# Reading a nanobody interface, substitution by substitution

Our starting design is a nanobody against an ankyrin repeat domain-containing protein from Parelaphostrongylus tenuis.

Target sequence: MTASDLKTQPLRKAAFFNDVQSIAQLIEAGRSLYEQDMHGNTAFLISTMLGHREATALLLAHNAPVKVKNCDGWNPLIEAVSYGDRQIMTEVLRKLKTQSRMGPS

Starting nanobody: QVQLVESGGGLVQAGGSLRLSCAASGITSDVAAMAWYRQDPGKQRALVARIKMNGSIEYDDSVKGRFTISRDNAKNTVHLQMNSLKPEDTAVYYCNAVDFDPFGRYWGQGTQVTVSS

Structure prediction before any mutation:
């Protein structure tokens, strides 16, 4: 990833392409894990919806928000169940419990 | 109003071939990826193959070397060439299209593939 890409490429795009190296570099460069498109999709939601196990695991390791929904009400637990990936599903459930205790109200 | 229409499913003997096609209409932006998923009775949909606009292709390990995904230039059409079919390939196959910005996923109605032994 070039220095220009670090300034311009959205984290969501790296997630879309399962580009784990770029995801790591963008996070190190300070990109927000809360970035959303017009529909409320974050990098984490996109990686889960596309079945990108490695990208999803990396984003979880950096405490990406798991208690999120897009405009269609889609959430990461629904997608984790769809993959049948036991490790991802377990980690999403653990994070949901932790982030729920620290939830919005 | 995005519509995905699958075709090419059917009944085939083990060892045979089928070619699935999917045409997308009503898409107002560039489609960033198209894919095939399949669903066995009582199970969740699973990715079979995906092709992204940057040219990258993913296959489920169980179909590598037997299935080939391709996308027509200048059309929002994707194909899945399925060779050396096995009874365990029997499933409903769904076409999927994905936009990037904003992110959106679209599904077809599905087409049945049945492989007899």
């Amino acid at each position: 990833m070039t220095a220009s890409d670090l300034k311009t490429q959205p984290l969501r795009k790296a997630a879309f392409f399962n580009d784990v190296q770029s995801i790591a570099q963008l996070i190190e460069a300070g990109r927000s894990l809360y970035e959303q498109d017009m529909h409320g999709n974050t990098a984490f939601l996109i990686s889960t919806m596309l079945g990108h196990r490695e990208a999803t695991a990396l984003l979880l390791a950096h405490n990406a928000p798991v208690k999120v929904k897009n405009c269609d009400g889609w959430n990461p637990l629904i997608e984790a169940v769809s993959y049948g990936d036991r490790q991802i599903m377990t980690e999403v459930l653990r994070k949901l419990k932790t982030q729920s205790r620290m939830g919005p109200s | 109003q995005v519509q995905l229409v699958e075709s090419g499913g059917g009944l085939v003997q083990a060892g045979g071939s089928l070619r699935l096609s999917c045409a997308a209409s009503g898409i107002t932006s560039d489609v960033a990826a198209m894919a095939w998923y399949r669903q066995d009775p009582g199970k969740q949909r699973a990715l079979v193959a995906r092709i992204k606009m940057n040219g990258s292709i993913e296959y489920d390990d169980s179909v590598k070397g037997r299935f080939t995904i391709s996308r027509d230039n200048a059309k929002n059409t994707v194909h899945l060439q399925m060779n050396s079919l096995k009874p365990e390939d029997t499933a409903v196959y769904y076409c999927n299209a994905v936009d990037f910005d904003p992110f959106g996923r679209y599904w077809g109605q599905g087409t049945q593939v049945t492989v007899s032994s």

Numbering runs sequentially along each chain. The nanobody's CDR2 sits against the target's F16, F17, L50 and H52, while CDR3 stretches from the target's R12 across H39 and M49 to a salt bridge with E79.

None of these binders has been made or tested; structures and binding effects alike are predictions. Each candidate is built on the baseline, the best design so far, and compared with it.

## M to P at position 53, G to R at position 104

Neither M53 in CDR2 nor G104 in CDR3 has a steady target contact. The pair is predicted to help binding, and becomes the baseline.

The pose shifts: P53 meets the target's F16, F17 and L50, and R104 its H39. Proline's compact ring plausibly suits that hydrophobic patch, though either substitution could be responsible.

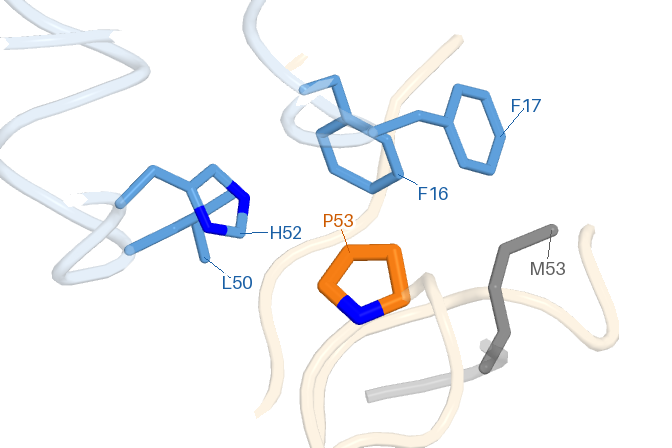
M to P at position 53 (old side chain gray, new orange), with the old binder overlaid on the new pose near the target's F16, F17 and L50 (blue). Each close-up shows one of several predicted models, with close polar atoms joined by dashes; the description keeps to bonds found in a majority of the models.

## R to Y at position 50, P to Y at position 53

R50 rests on the target's L50, and P53 on the hydrophobic patch. Versus the baseline, this candidate is predicted to be far weaker.

No reliable pose emerges. Tyrosine may be too bulky for proline's spot.

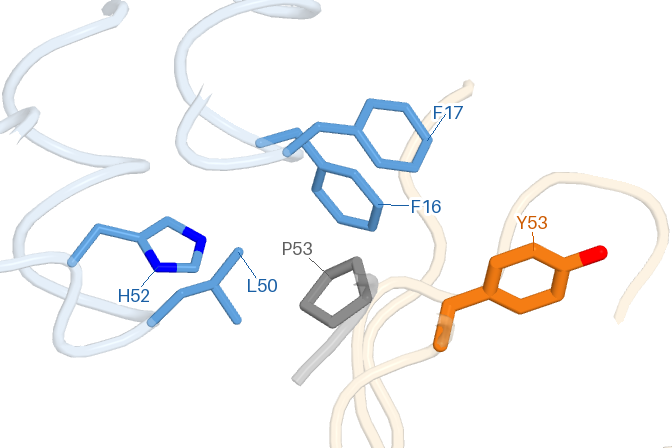
P to Y at position 53, overlaid on the earlier pose near the target's F16, F17 and L50.

## A to P at position 32, N to R at position 54, D to T at position 99

A32 and D99 graze the target's F16; N54 brushes its F17 and N18. I'd call this trio a predicted winner, and it carries forward.

R54 lies against the target's F17 and forms a salt bridge with D19, while P32 and T99 stay marginal. Arginine's long stem and charged tip seem to suit an aromatic beside an acid, although its effect isn't isolated.

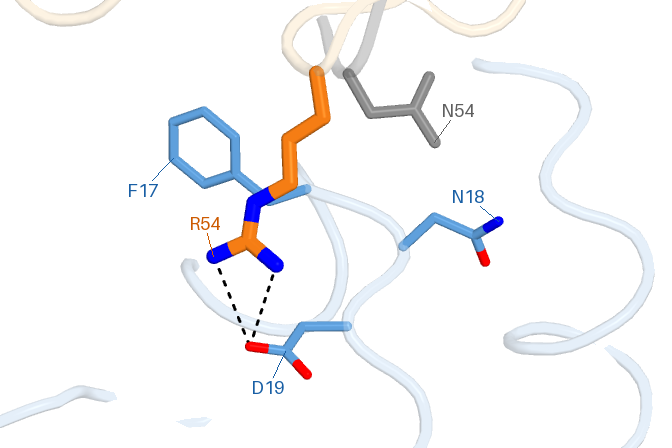
N to R at position 54, with the target's F17, N18 and D19.

## P to L at position 53, R to K at position 105

P53 contacts the target's F16 and F17; R105 touches its M49 and W74 and pairs with E79. Following these substitutions, the nanobody should bind far less tightly, by prediction.

The pose is uncertain. Lysine keeps the charge, so arginine's shape or proline's rigidity may be what is missing.

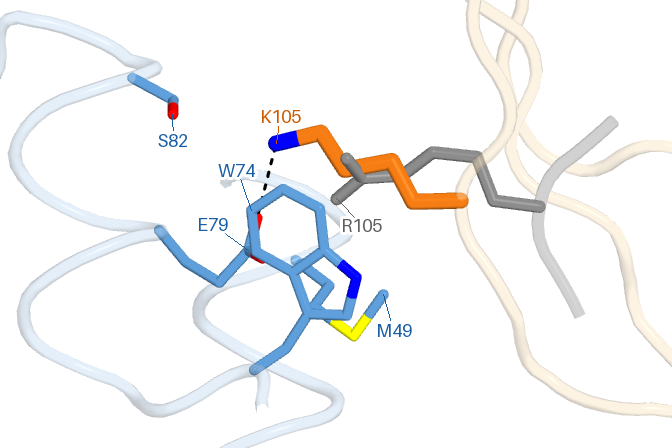
R to K at position 105, with the target's M49, W74 and E79.

## R to V at position 54, F to R at position 100

R54 engages the target's F17 and D19, and F100 its R12, K13 and F16. The computed verdict: unfavorable.

V54 keeps F17 but loses the salt bridge, and R100 settles on F16 and F17. Placing a positive charge near the target's R12 and K13 may add to the cost.

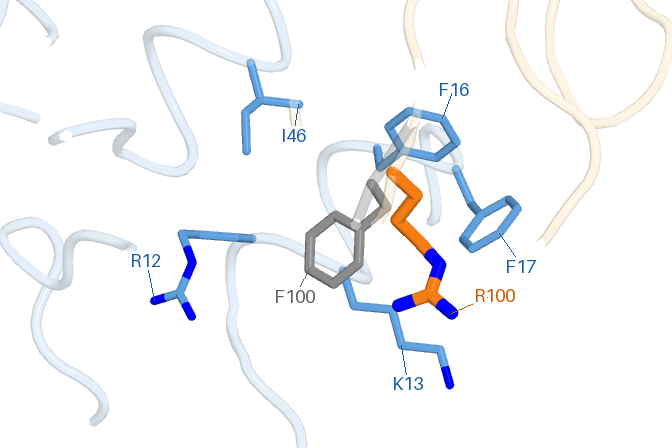
F to R at position 100, with the target's R12, K13, F16 and F17.

## P to M at position 53, T to Y at position 99, R to W at position 105

P53 sits on the target's F16 and F17, T99 skims F16, and R105 bridges to E79. Together, the substitutions are predicted to hurt binding badly.

There is no dependable pose to inspect, but tryptophan cannot form that salt bridge, and methionine lacks proline's backbone constraint.

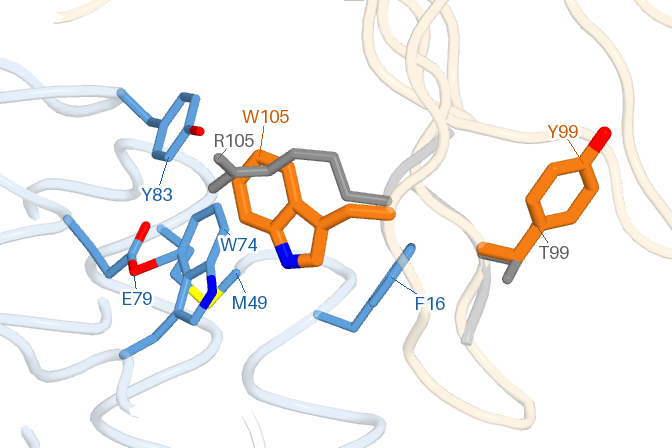
R to W at position 105 and T to Y at position 99, with the target's F16, M49 and E79.

## T to I at position 28, V to I at position 98, F to A at position 103

T28 has no steady contact, V98 touches the target's L50, and F103 lies against its F16, N41, I46 and M49. This candidate is modelled as the stronger binder and becomes the baseline.

I28 stays out of contact, while I98 reaches both M49 and L50. A103 retains N41, I46 and M49, and its backbone hydrogen-bonds to the target's D37 and N41. A smaller side chain may let the loop settle closer, though credit is shared.

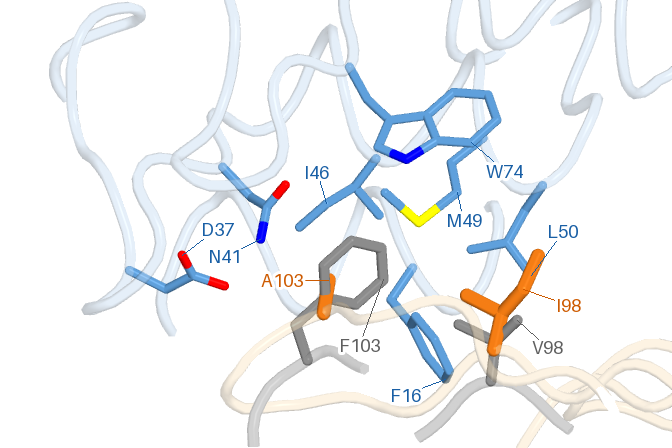
F to A at position 103 and V to I at position 98, with the target's D37, N41, M49 and L50.

## V to T at position 31, I to T at position 57

V31 grazes the target's F16, and I57 has no steady partner. I'd call the pair about neutral for predicted binding, so the baseline stays.

Both threonines remain just as peripheral, which probably explains it.

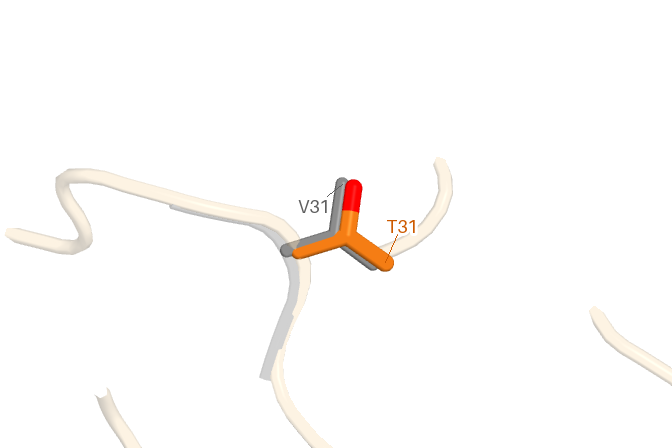
V to T at position 31, with no target residue near enough to draw.

## T to Y at position 99, P to V at position 102

T99 skims the target's F16, while P102 rests on its M38 and H39. With these changes, binding is expected to loosen.

Y99 gains nothing, V102 keeps only H39, and the nanobody's A103 loses its bond to the target's D37. Proline may have helped position that backbone.

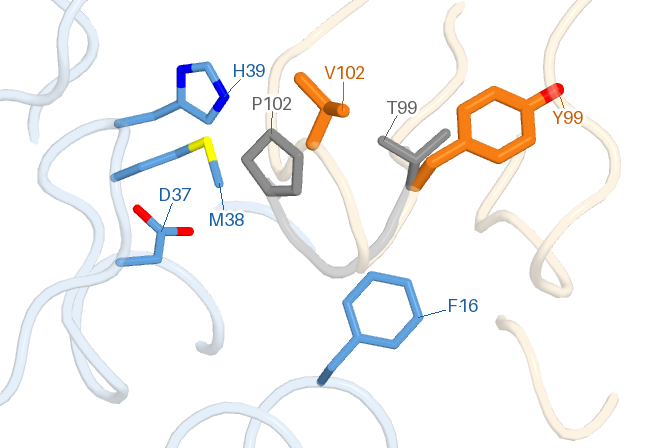
P to V at position 102 and T to Y at position 99, with the target's F16, M38 and H39.

## P to A at position 102, A to P at position 103

P102 touches the target's M38 and H39; A103 bonds to its D37 and N41. The predicted effect: essentially none, and the baseline holds.

A102 only brushes H39, while P103 keeps N41, I46 and M49. Moving the proline along may preserve the loop's stiffness.

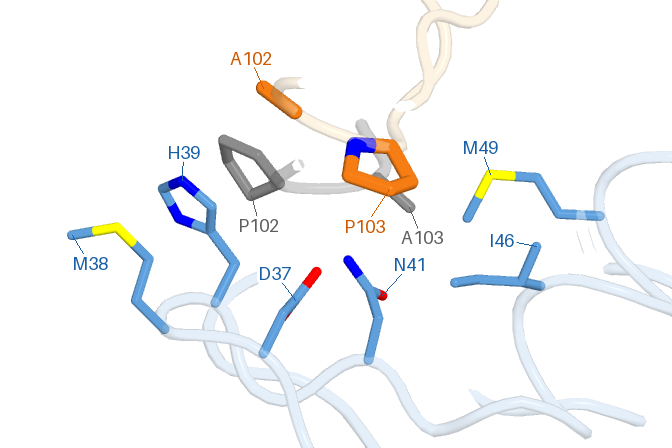
P to A at position 102 and A to P at position 103, with the target's H39, N41, I46 and M49.

## E to L at position 58, P to Q at position 102

E58 hydrogen-bonds to the target's Y83, and P102 lies on its M38 and H39. These substitutions are predicted to hurt binding.

L58 touches Y83 without that bond. Q102 hydrogen-bonds to H39, but the nanobody's A103 loses the target's D37 and M49, suggesting a less well-seated loop.

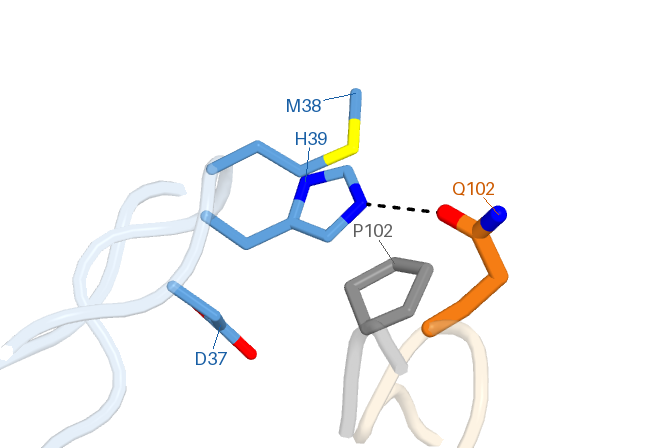
P to Q at position 102, with the target's D37, M38 and H39.

## P to S at position 32, I to L at position 98, P to I at position 102

P32 grazes the target's F16, I98 covers its M49 and L50, and P102 its M38 and H39. Versus the baseline, this is the weaker binder in the prediction.

S32 and L98 both press on F16, while I102 loses M38. The contacts offer no clear explanation, though removing both prolines may loosen the loops.

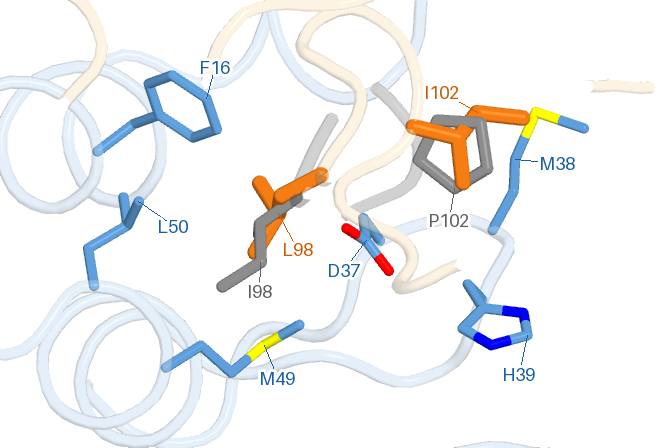
I to L at position 98 and P to I at position 102, with the target's F16, H39, M49 and L50.

## E to R at position 58, T to R at position 99, P to Y at position 102

E58 bonds to the target's Y83, T99 skims its F16, and P102 meets M38 and H39. I'd call this a predicted loser by a wide margin.

Yet R58 gains a salt bridge with the target's D85, R99 stays marginal, and Y102 keeps proline's partners. The nanobody's P53 loses L50 and its A103 loses D37, but that hardly explains so large a drop.

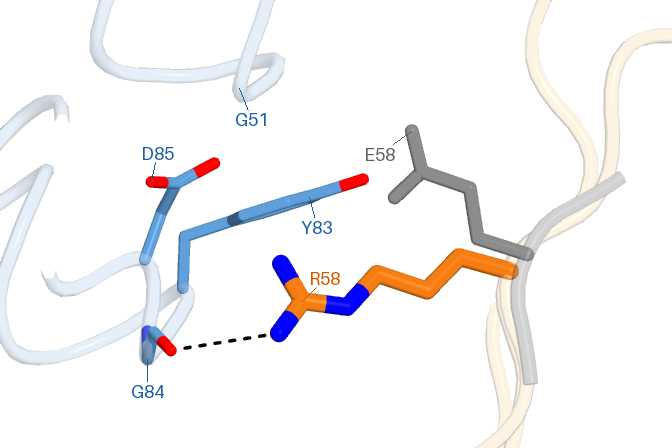
E to R at position 58, with the target's Y83, G84 and D85.

## R to G at position 50, F to M at position 100, R to Q at position 104

R50 touches the target's Y83, F100 its R12, K13 and F16, and R104 its H39 and, through a salt bridge, D72. This candidate is expected to bind about as tightly as the baseline, which stays.

G50 loses contact, M100 keeps phenylalanine's partners, and Q104 holds only H39. Neither arginine appears essential, though new contacts from the nanobody's Y37 and R105 may compensate.

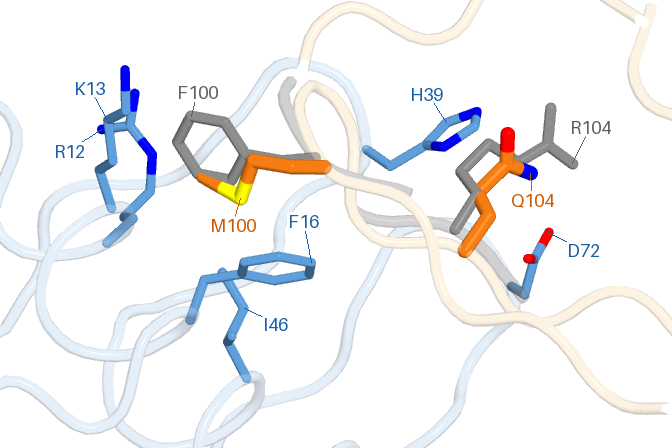
F to M at position 100 and R to Q at position 104, with the target's K13, F16, H39 and D72.

## A to Q at position 33, F to E at position 100

A33 brushes the target's F16 and L50, and F100 lies against its R12, K13 and F16. The computed verdict: favorable, making this the baseline.

Q33 rests on L50 and hydrogen-bonds to its backbone, while E100 contacts F16 and F17. Glutamate may suit the nearby positive charges, but no salt bridge appears, and the gain could be glutamine's.

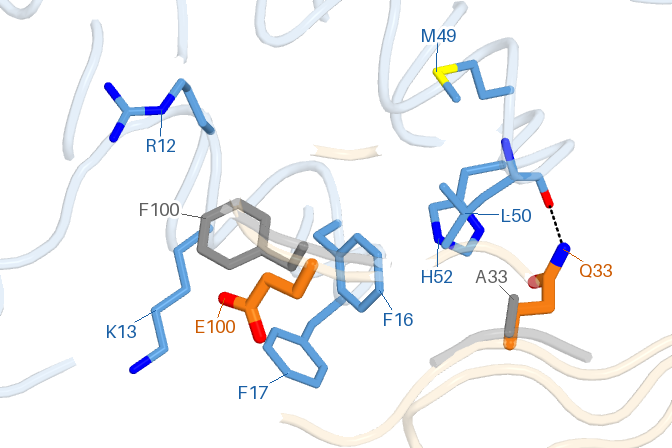
F to E at position 100 and A to Q at position 33, with the target's K13, F16, F17 and L50.

## V to T at position 31, P to V at position 53, R to G at position 54

V31 grazes the target's F16, P53 spans its F16, F17 and L50, and R54 now touches only F17. This set is predicted to hurt binding severely.

V53 loses L50, G54 loses contact, and the nanobody's K52 lets go of the target's H52. T31 is marginal and was tolerated earlier, pointing to CDR2 as the likely cause.

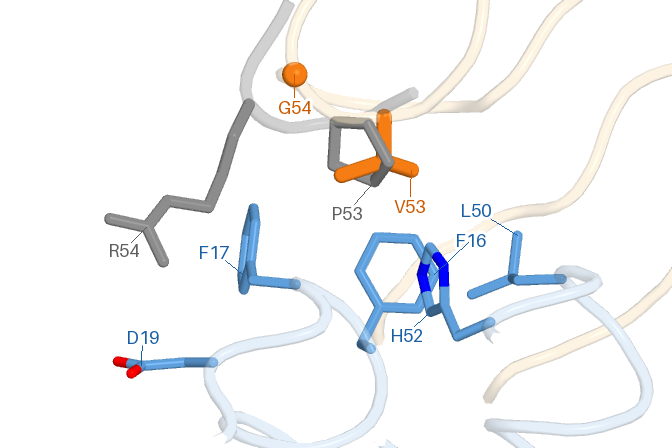
P to V at position 53 and R to G at position 54, with the target's F16, F17, L50 and H52.

## P to N at position 53, R to D at position 54, P to G at position 102

P53 covers the target's hydrophobic patch, R54 its F17, and P102 its H39. Against the baseline, this candidate is modelled as much weaker.

N53 only skims F16 and F17, D54 has no steady contact, and G102's backbone bonds to the target's N41. Short polar side chains probably suit the patch poorly, and the target's D19 may repel aspartate.

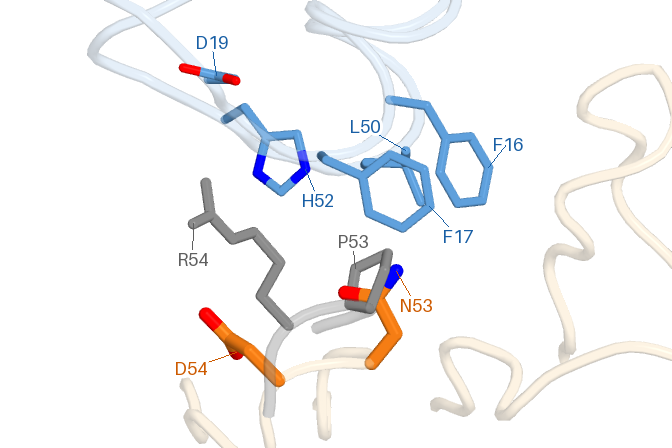
P to N at position 53 and R to D at position 54, with the target's F16, F17 and D19.

## R to V at position 54, I to W at position 98, E to V at position 100

R54 touches the target's F17, I98 its M49 and L50, and E100 its F16 and F17. I'd call the combination a heavy predicted loss.

V54 falls out of contact, V100 keeps glutamate's partners, and W98 adds F16. The nanobody's Q33 loses L50, perhaps crowded out by tryptophan.

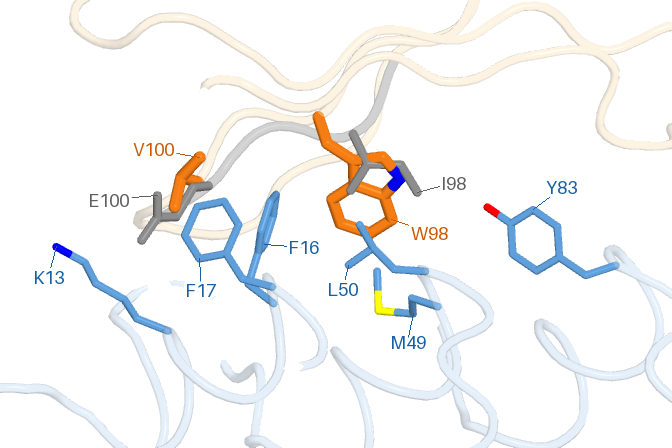
I to W at position 98 and E to V at position 100, with the target's F16, F17, M49 and L50.

## R to V at position 104, R to L at position 105

R104 rests on the target's H39; R105 bonds to its M49 backbone, pairs with E79 and touches Y83. Following these substitutions, predicted binding is weaker.

V104 keeps H39, but L105 merely leans on M49. Losing arginine's polar interactions at 105 is the likeliest reason.

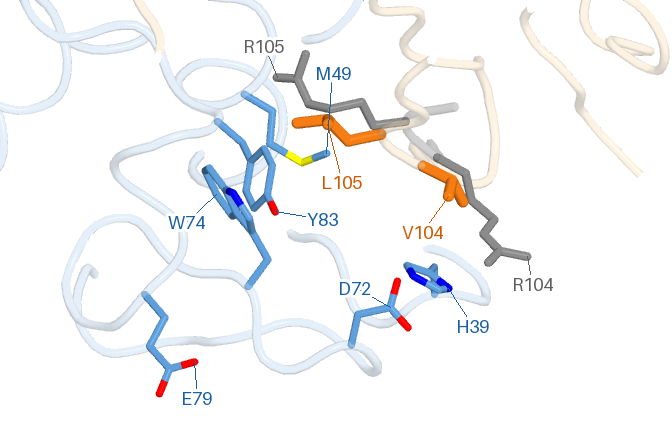
R to V at position 104 and R to L at position 105, with the target's H39, M49, E79 and Y83.

## The final design

The best design is the baseline that gained Q33 and E100, and it also carries I28, P32, P53, R54, I98, T99, A103 and R104. It has a confident modelled interface and is predicted to bind far better than the start.

Final nanobody: QVQLVESGGGLVQAGGSLRLSCAASGIISDVPQMAWYRQDPGKQRALVARIKPRGSIEYDDSVKGRFTISRDNAKNTVHLQMNSLKPEDTAVYYCNAITEDPARRYWGQGTQVTVSS

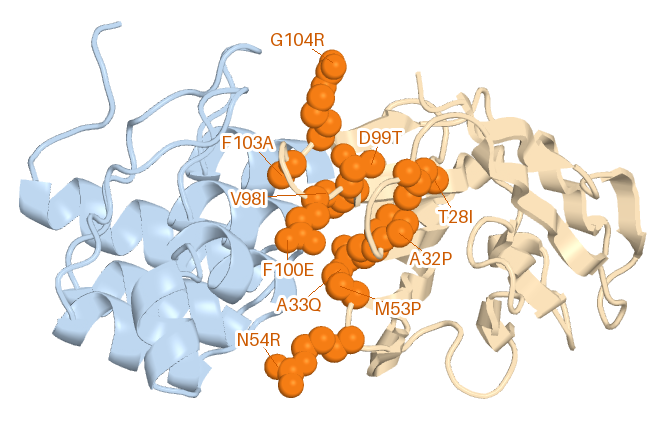
The final complex, with the target pale blue, the nanobody pale orange and side chains that differ from the start as orange spheres.

## What this target wants

Substitutions always came in groups, so individual preferences are inferences. On the target's F16, F17 and L50 patch, the predictions favor compact, rigid P53 beside long R54; every candidate replacing either fared worse. They also favor mid-sized hydrophobic I98 on the target's M49 and L50, with Q33 bonding to the L50 backbone. Position 100 need not be aromatic: methionine is tolerated, and glutamate features in the best design.

Along the target's D37 to N41 loop, the predictions favor proline at 102 or 103 and a small residue at 103 whose backbone can hydrogen-bond. They favor R105 for pairing with the target's E79, while 31, 57 and 104 look more forgiving.

The changes to avoid, by these predictions, are replacing P53 or R105, shortening R54, putting tryptophan at 98, and removing P102 without a proline next door.